Client: The target is MCN7 protein from Zingiberales, possibly just one domain of it: MTRMLDPLTVGRVIGDVFDSFNPSVKLEVVYGPNKRVYNGHEFMPSAVCAKPRVEIGGDDMRSFYTLILTDPDAPSPSDPHLREHLHWIVTDIPGTTNVSFGREIVGYEAPKPFIGIHRYVFVLFKQKGRQTVYAPASRDHFSTRDFSEENGLGLPVAAVYFNAQRETAARRR

My starting minibinder is: RKISRAERDAIISAFKAYDYGDERAEKLIDILERGDPRDAARVLRFLDWIIEESDDPELVRRLRQAQASLQ

In silico complex, binder last:
Amino acid sequence: MTRMLDPLTVGRVIGDVFDSFNPSVKLEVVYGPNKRVYNGHEFMPSAVCAKPRVEIGGDDMRSFYTLILTDPDAPSPSDPHLREHLHWIVTDIPGTTNVSFGREIVGYEAPKPFIGIHRYVFVLFKQKGRQTVYAPASRDHFSTRDFSEENGLGLPVAAVYFNAQRETAARRR
Amino acid sequence: RKISRAERDAIISAFKAYDYGDERAEKLIDILERGDPRDAARVLRFLDWIIEESDDPELVRRLRQAQASLQ
């Protein structure tokens, strides 16, 4: 029998961004009409320049969730000294809905990788209840772990990531 | 479709019972009136659930009137 490895472990997202967790909530991320995000797949920066649709599971609209998009490879994967660069935070997303129901605390910043292949990690946390969250002072040197601890979010309930690298004129065809 | 002020107030009262403050309740009402139909349907199902759970017959009556106005 062949055992399948966890893509979040293989991609080192578990480790670099958050600790191991048991996925328990659906998280579906779709760019444009039909570009669904799957772990480890590569997207062109032009395909991810606008906010995606993000659908979440959960039991019902009485529970609340926080979504984060972060880049642990900034400014480059060989020297990620800005780890992490924060791209998006939406809080108070009711279960069984989508990000448009939530409160955008940090606006969506399009991935613009310049050096190397960057991982862009979506992570979902279940909140203990409705909460007031303040935007971090900077997108650079963001820590998903510290943010979760500071806001009592615990371990993730879902995550998915994609890869992107600098787009060339030949790829735009 | 728009709802009356009285219908809006009833919906806000209903959402407050489930930890939705005024700002967030208004956002759900905006979705009901001007949102994507799939999202509006989610909010309507949530209202159905609130009606089913409620033991306040006056609130239930007002919420059902609001639902009718949204169709």

Consultant: Every structure and binding outcome we discuss is a computational prediction, not a measurement.

Client: What happens with Asp39Arg and Arg42His in the binder?

Consultant: This mutant underperforms in silico. In helix 3, Asp39 hydrogen-bonds to target Asn98, while Arg42 pairs with target Glu55. The changes reverse one charge and largely remove the other, which may spoil that match. No reliable pose emerges to show new contacts.

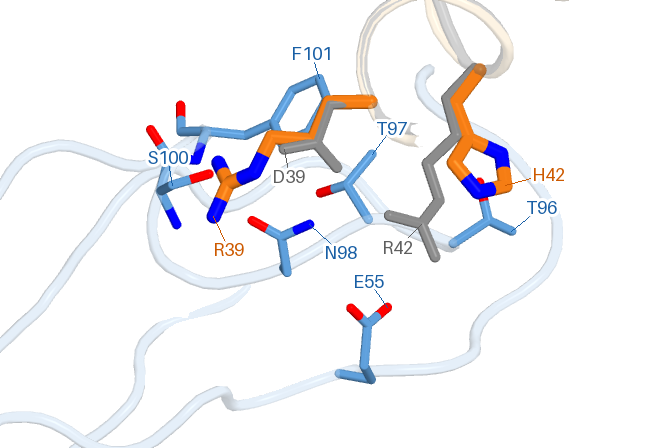
Arg42His and Asp39Arg, overlaid on the baseline pose near target Glu55, Asn98 and Phe101, with old side chains gray, new ones orange and target residues blue. The close-ups each come from a single predicted structure, whose polar contacts are dashed; some don't hold up in repeat predictions, and the text doesn't count them.

Client: And Tyr20Trp with Asp39Gln?

Consultant: The calculation strongly disfavors them. The binder's loop residue Tyr20 rests on target Phe64 and Pro94 and hydrogen-bonds to the Met61 backbone. Tryptophan is bulkier and has no hydroxyl, while Gln39 drops a charge. With placement uncertain, either could be responsible.

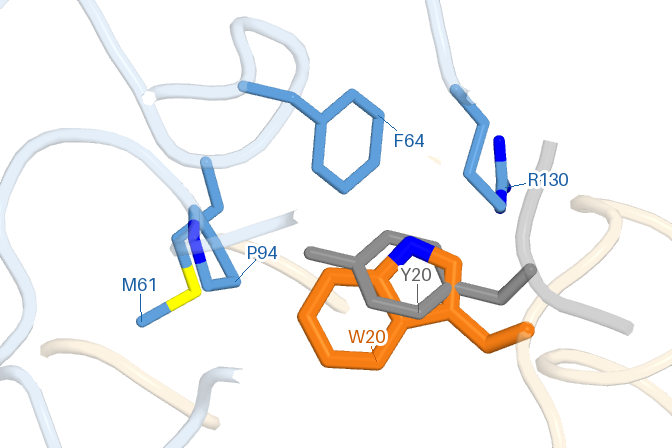
Tyr20Trp beside target Met61, Phe64, Pro94 and Arg130.

Client: What about Tyr18Arg, Asp19Ser, Tyr20Ser and Leu28Val?

Consultant: They are predicted to impair binding severely, leaving no dependable pose. Binder Tyr18 lies against target Arg62, Asp19 hydrogen-bonds with target Arg130, and Leu28 touches target Met61 and Phe101. Shrinking positions 20 and 28 plausibly sacrifices hydrophobic packing.

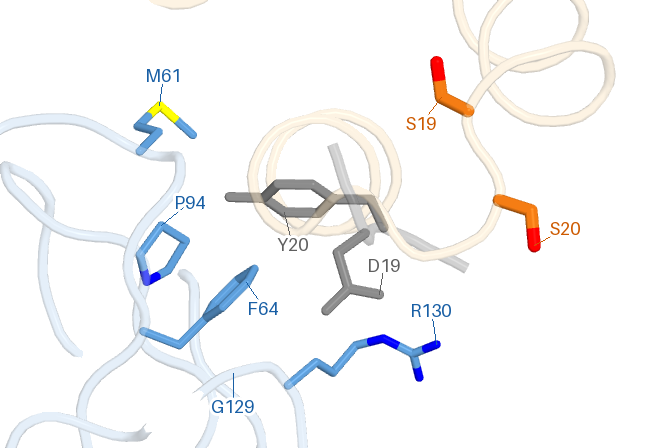
Tyr20Ser and Asp19Ser, overlaid on the baseline pose near target Phe64, Pro94 and Arg130.

Client: How do Asp19Glu and Ile31Pro fare?

Consultant: They underperform badly in silico. Glutamate keeps the charge beside target Arg130, but proline replaces a side chain resting on target Phe101 and could disrupt helix 2. That is an inference, since the docking is unresolved.

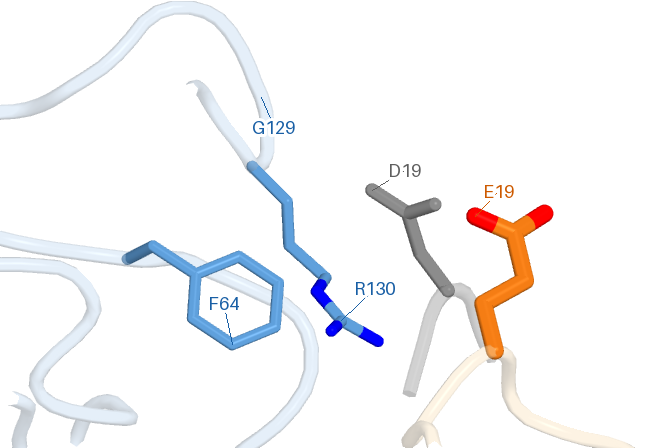
Asp19Glu near target Phe64, Gly129 and Arg130.

Client: Suppose I make Tyr18Met and Asp19Gly?

Consultant: The pair is predicted to diminish binding. It removes the ring against target Arg62 and the side chain against target Arg130. Without a trustworthy pose, I cannot tell which matters, if either does alone.

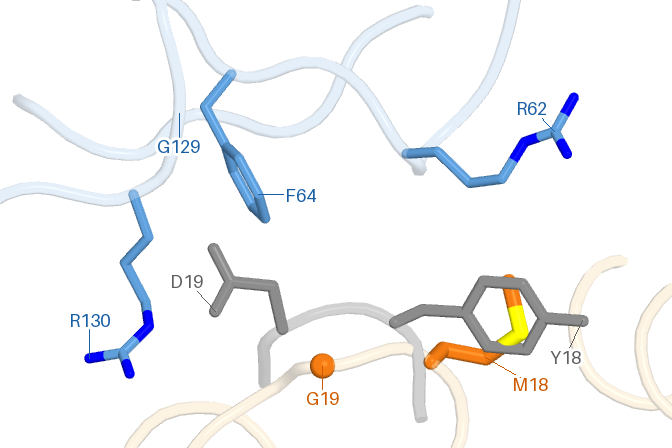
Asp19Gly and Tyr18Met, overlaid on the baseline pose near target Arg62 and Arg130.

Client: What of Glu23Asn, Arg24Lys, Lys27Arg and Ile31Phe, all in helix 2?

Consultant: This mutant is heavily disfavored by the calculation, which cannot place it convincingly. Asn23 cannot keep the salt bridge to target Arg103. Larger residues may also upset Lys27's hydrogen bonds to the target backbone at Ser100 and Gly102, or Ile31's fit against target Phe101. Binder Arg24 only grazes the surface beforehand.

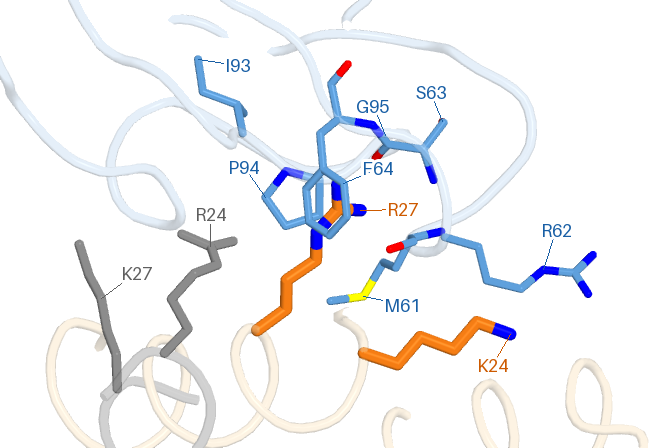
Arg24Lys and Lys27Arg, overlaid on the baseline pose, with target Met61, Arg62, Phe64 and Pro94.

Client: And Lys27Arg with Leu28Ala and Phe46Ile?

Consultant: Predicted binding is greatly diminished. Binder Leu28 and Phe46 both contact target Met61. Alanine offers little packing surface, and isoleucine branches near the backbone, so it may fit poorly at 46. The pose is too uncertain to confirm this or clear Arg27.

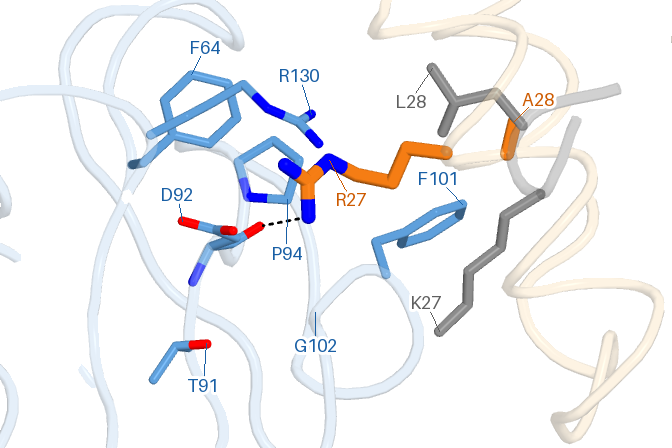
Lys27Arg and Leu28Ala near target Pro94, Phe101 and Gly102.

Client: How about Tyr20Ser with Lys27Asn?

Consultant: The calculation comes out strongly against them and settles on no clear pose. Serine gives up the ring against target Phe64 and Pro94, and asparagine may be too short to reach the target backbone as lysine does.

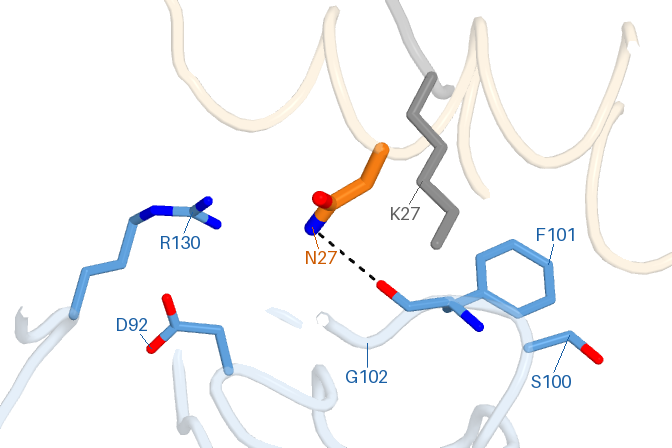
Lys27Asn near target Ser100, Phe101 and Gly102.

Client: What do Tyr18Val, Arg24Phe, Arg42Phe and Phe46Asp do?

Consultant: Together they are predicted to impair binding sharply. Phe42 cannot form a salt bridge with target Glu55, and Asp46 puts a charge where a ring meets the hydrophobic target Met61. Both are plausible causes, though no credible complex is modelled.

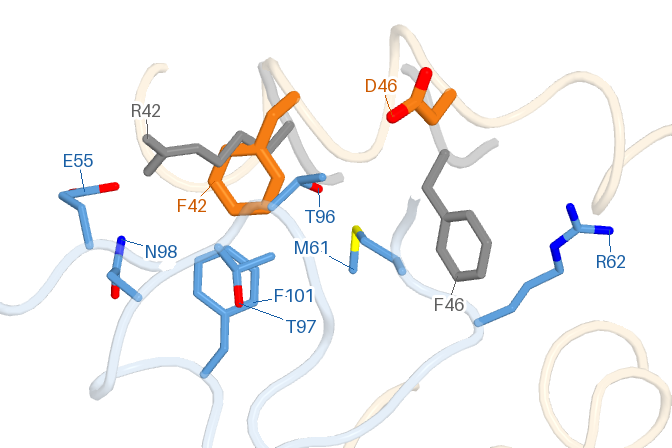
Arg42Phe and Phe46Asp, overlaid on the baseline pose near target Glu55, Met61 and Phe101.

Client: And Arg24Tyr, Lys27His and Trp49His?

Consultant: This mutant underperforms the baseline in silico, and its position is uncertain. His27 lacks lysine's reach toward the target backbone, His49 offers target Arg62 a more polar surface than tryptophan, and Tyr24 brings a rigid ring. Their effects cannot be separated.

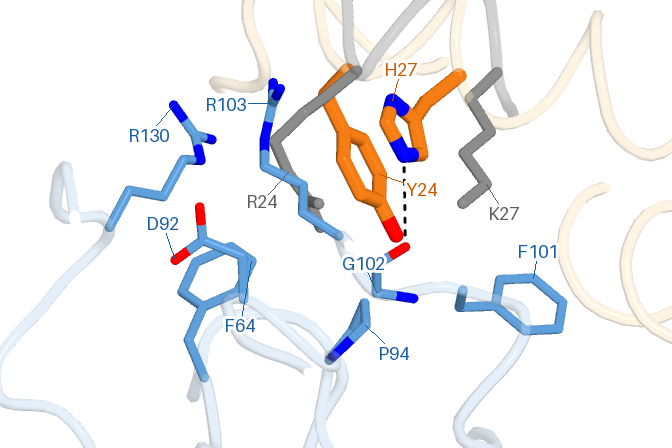
Arg24Tyr and Lys27His near target Asp92, Gly102 and Arg103.

Client: What about Leu28Ile with Trp49Ile?

Consultant: They are predicted to improve binding, and this mutant becomes the baseline. Ile49, in helix 3, keeps the contact with target Arg62 and adds Met61, suggesting that an aliphatic side chain suits this spot. Ile28 keeps target Phe101 but leaves Met61. Binder Arg42 also gains contact with target Met61, and Phe46 with target Pro94, although hydrogen bonds from Asp19 and Lys27 are lost. The two changes share the credit.

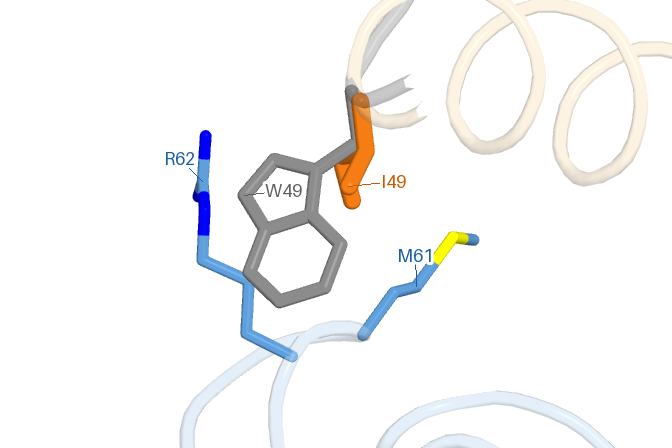
Trp49Ile beside target Met61 and Arg62, with the old binder overlaid on the new pose.

Client: From there, how do Arg45Ile, Phe46Val, Ile49Phe and Glu53Arg perform?

Consultant: They fall far below the baseline in silico, with no reliable docking. Binder positions 45, 46 and 49 all touch target Met61, so its packing is probably disturbed. Glu53Arg also replaces a salt bridge to target Arg62 with a likely repulsion.

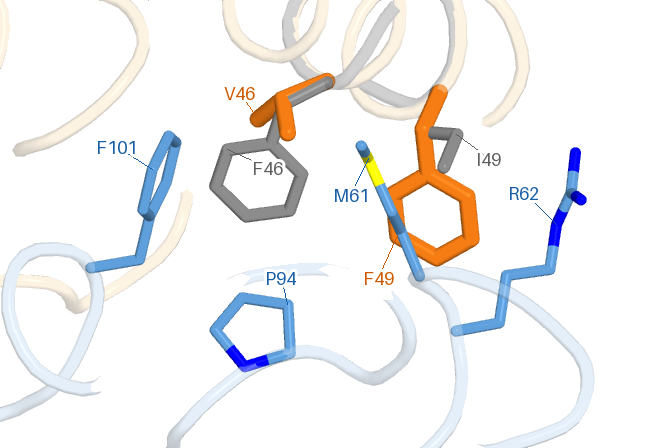
Phe46Val and Ile49Phe, overlaid on the baseline pose near target Met61, Arg62 and Pro94.

Client: And Tyr18Ala, Arg24Gln and Phe46Leu?

Consultant: These are predicted to boost binding greatly, and all carry forward. Binder Arg24 pairs with target Asp92 but sits close to the like-charged Arg103. Neutral Gln24 avoids that repulsion and hydrogen-bonds to target Arg130 and the backbone of Asp92 and Phe101. Leu46 keeps target Met61 and Pro94 and adds Phe101, while Ala18 merely brushes target Arg130. The new bonds and packing may explain the gain, but no change is tested alone.

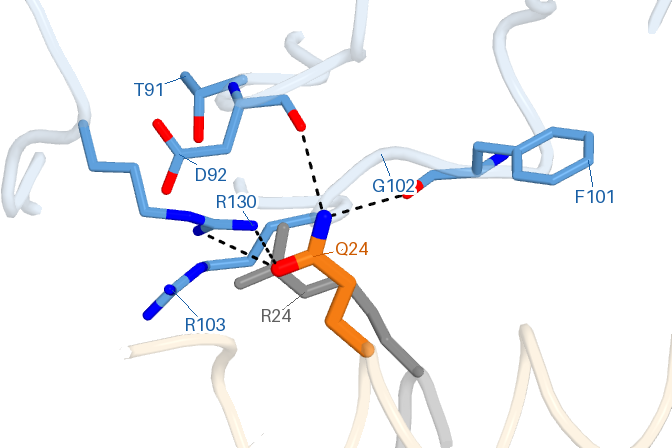
Arg24Gln among target Asp92, Phe101, Arg103 and Arg130.

Client: What happens with Asp39Thr, Glu52Ile and Glu53Ser?

Consultant: The calculation disfavors them by a wide margin and finds no convincing pose. In the baseline, Asp39 forms a salt bridge with target Arg53, and binder Glu52 and Glu53 do so with target Arg62. Neutralizing them probably removes useful attraction.

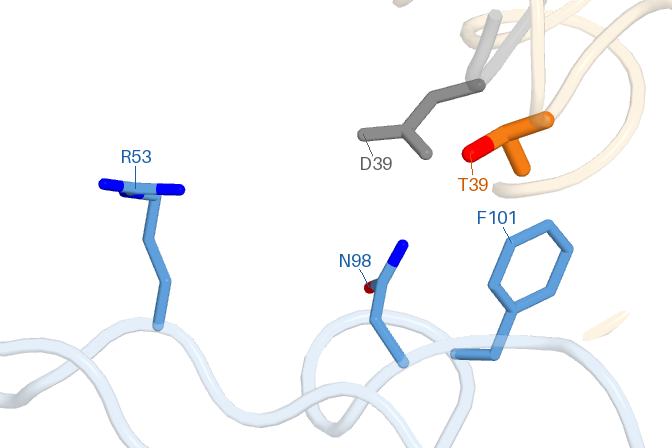
Asp39Thr near target Arg53, Asn98 and Phe101.

Client: How about Ala10Leu, Asp19Gly, Gly21Ala and Ile29Ala?

Consultant: This mutant outperforms the baseline in silico and replaces it. In the loop, Ala21's methyl group settles against target Arg103, which also gains a salt bridge from binder Glu23. Gly19 loses its backbone hydrogen bond to target Arg130, but Ala18 forms one. Meanwhile, Gln24 loses its bond to target Arg130 and Ile28 leaves target Phe101. Positions 10 and 29 have no steady target contact, so the contacts leave their role unexplained. Gly19, part of an earlier disfavored pair, is tolerated in this setting.

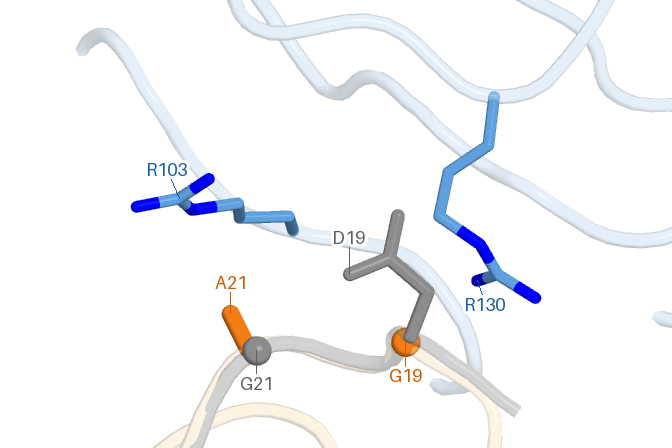
Asp19Gly and Gly21Ala near target Arg103 and Arg130.

Client: Which design is best overall?

Consultant: That one, which far outperforms the start in silico and has a confidently predicted interface: RKISRAERDLIISAFKAAGYADEQAEKIADILERGDPRDAARVLRLLDIIIEESDDPELVRRLRQAQASLQ

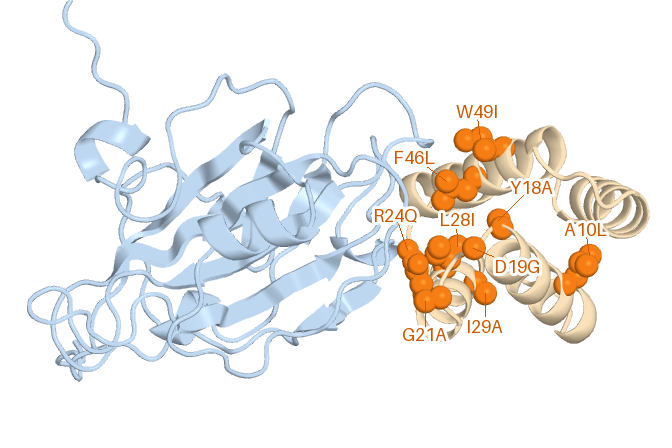
The final complex, with the target pale blue, the binder pale orange and side chains that differ from the start as orange spheres.

Client: So what does this target want from a binder?

Consultant: The predictions favor hydrophobic cover for target Met61, Pro94 and Phe101, supplied by binder Ile31, Val43, Leu46 and Ile49, with Tyr20 against target Phe64. Around that, they favor complementary charges: Glu23 for target Arg103, Asp36 and Asp39 for target Arg53, Arg42 for target Glu55, and Glu52 and Glu53 for target Arg62. Binder Gln24 and Lys27 supply hydrogen bonds to the target backbone, and small residues serve at 18, 19 and 21.

They disfavor mutants that remove or reverse those charges, replace Tyr20 or Lys27, put proline in helix 2, or put aspartate, valine or isoleucine at 46. Since every mutant combines changes, these preferences are inferred from groups rather than established for single residues.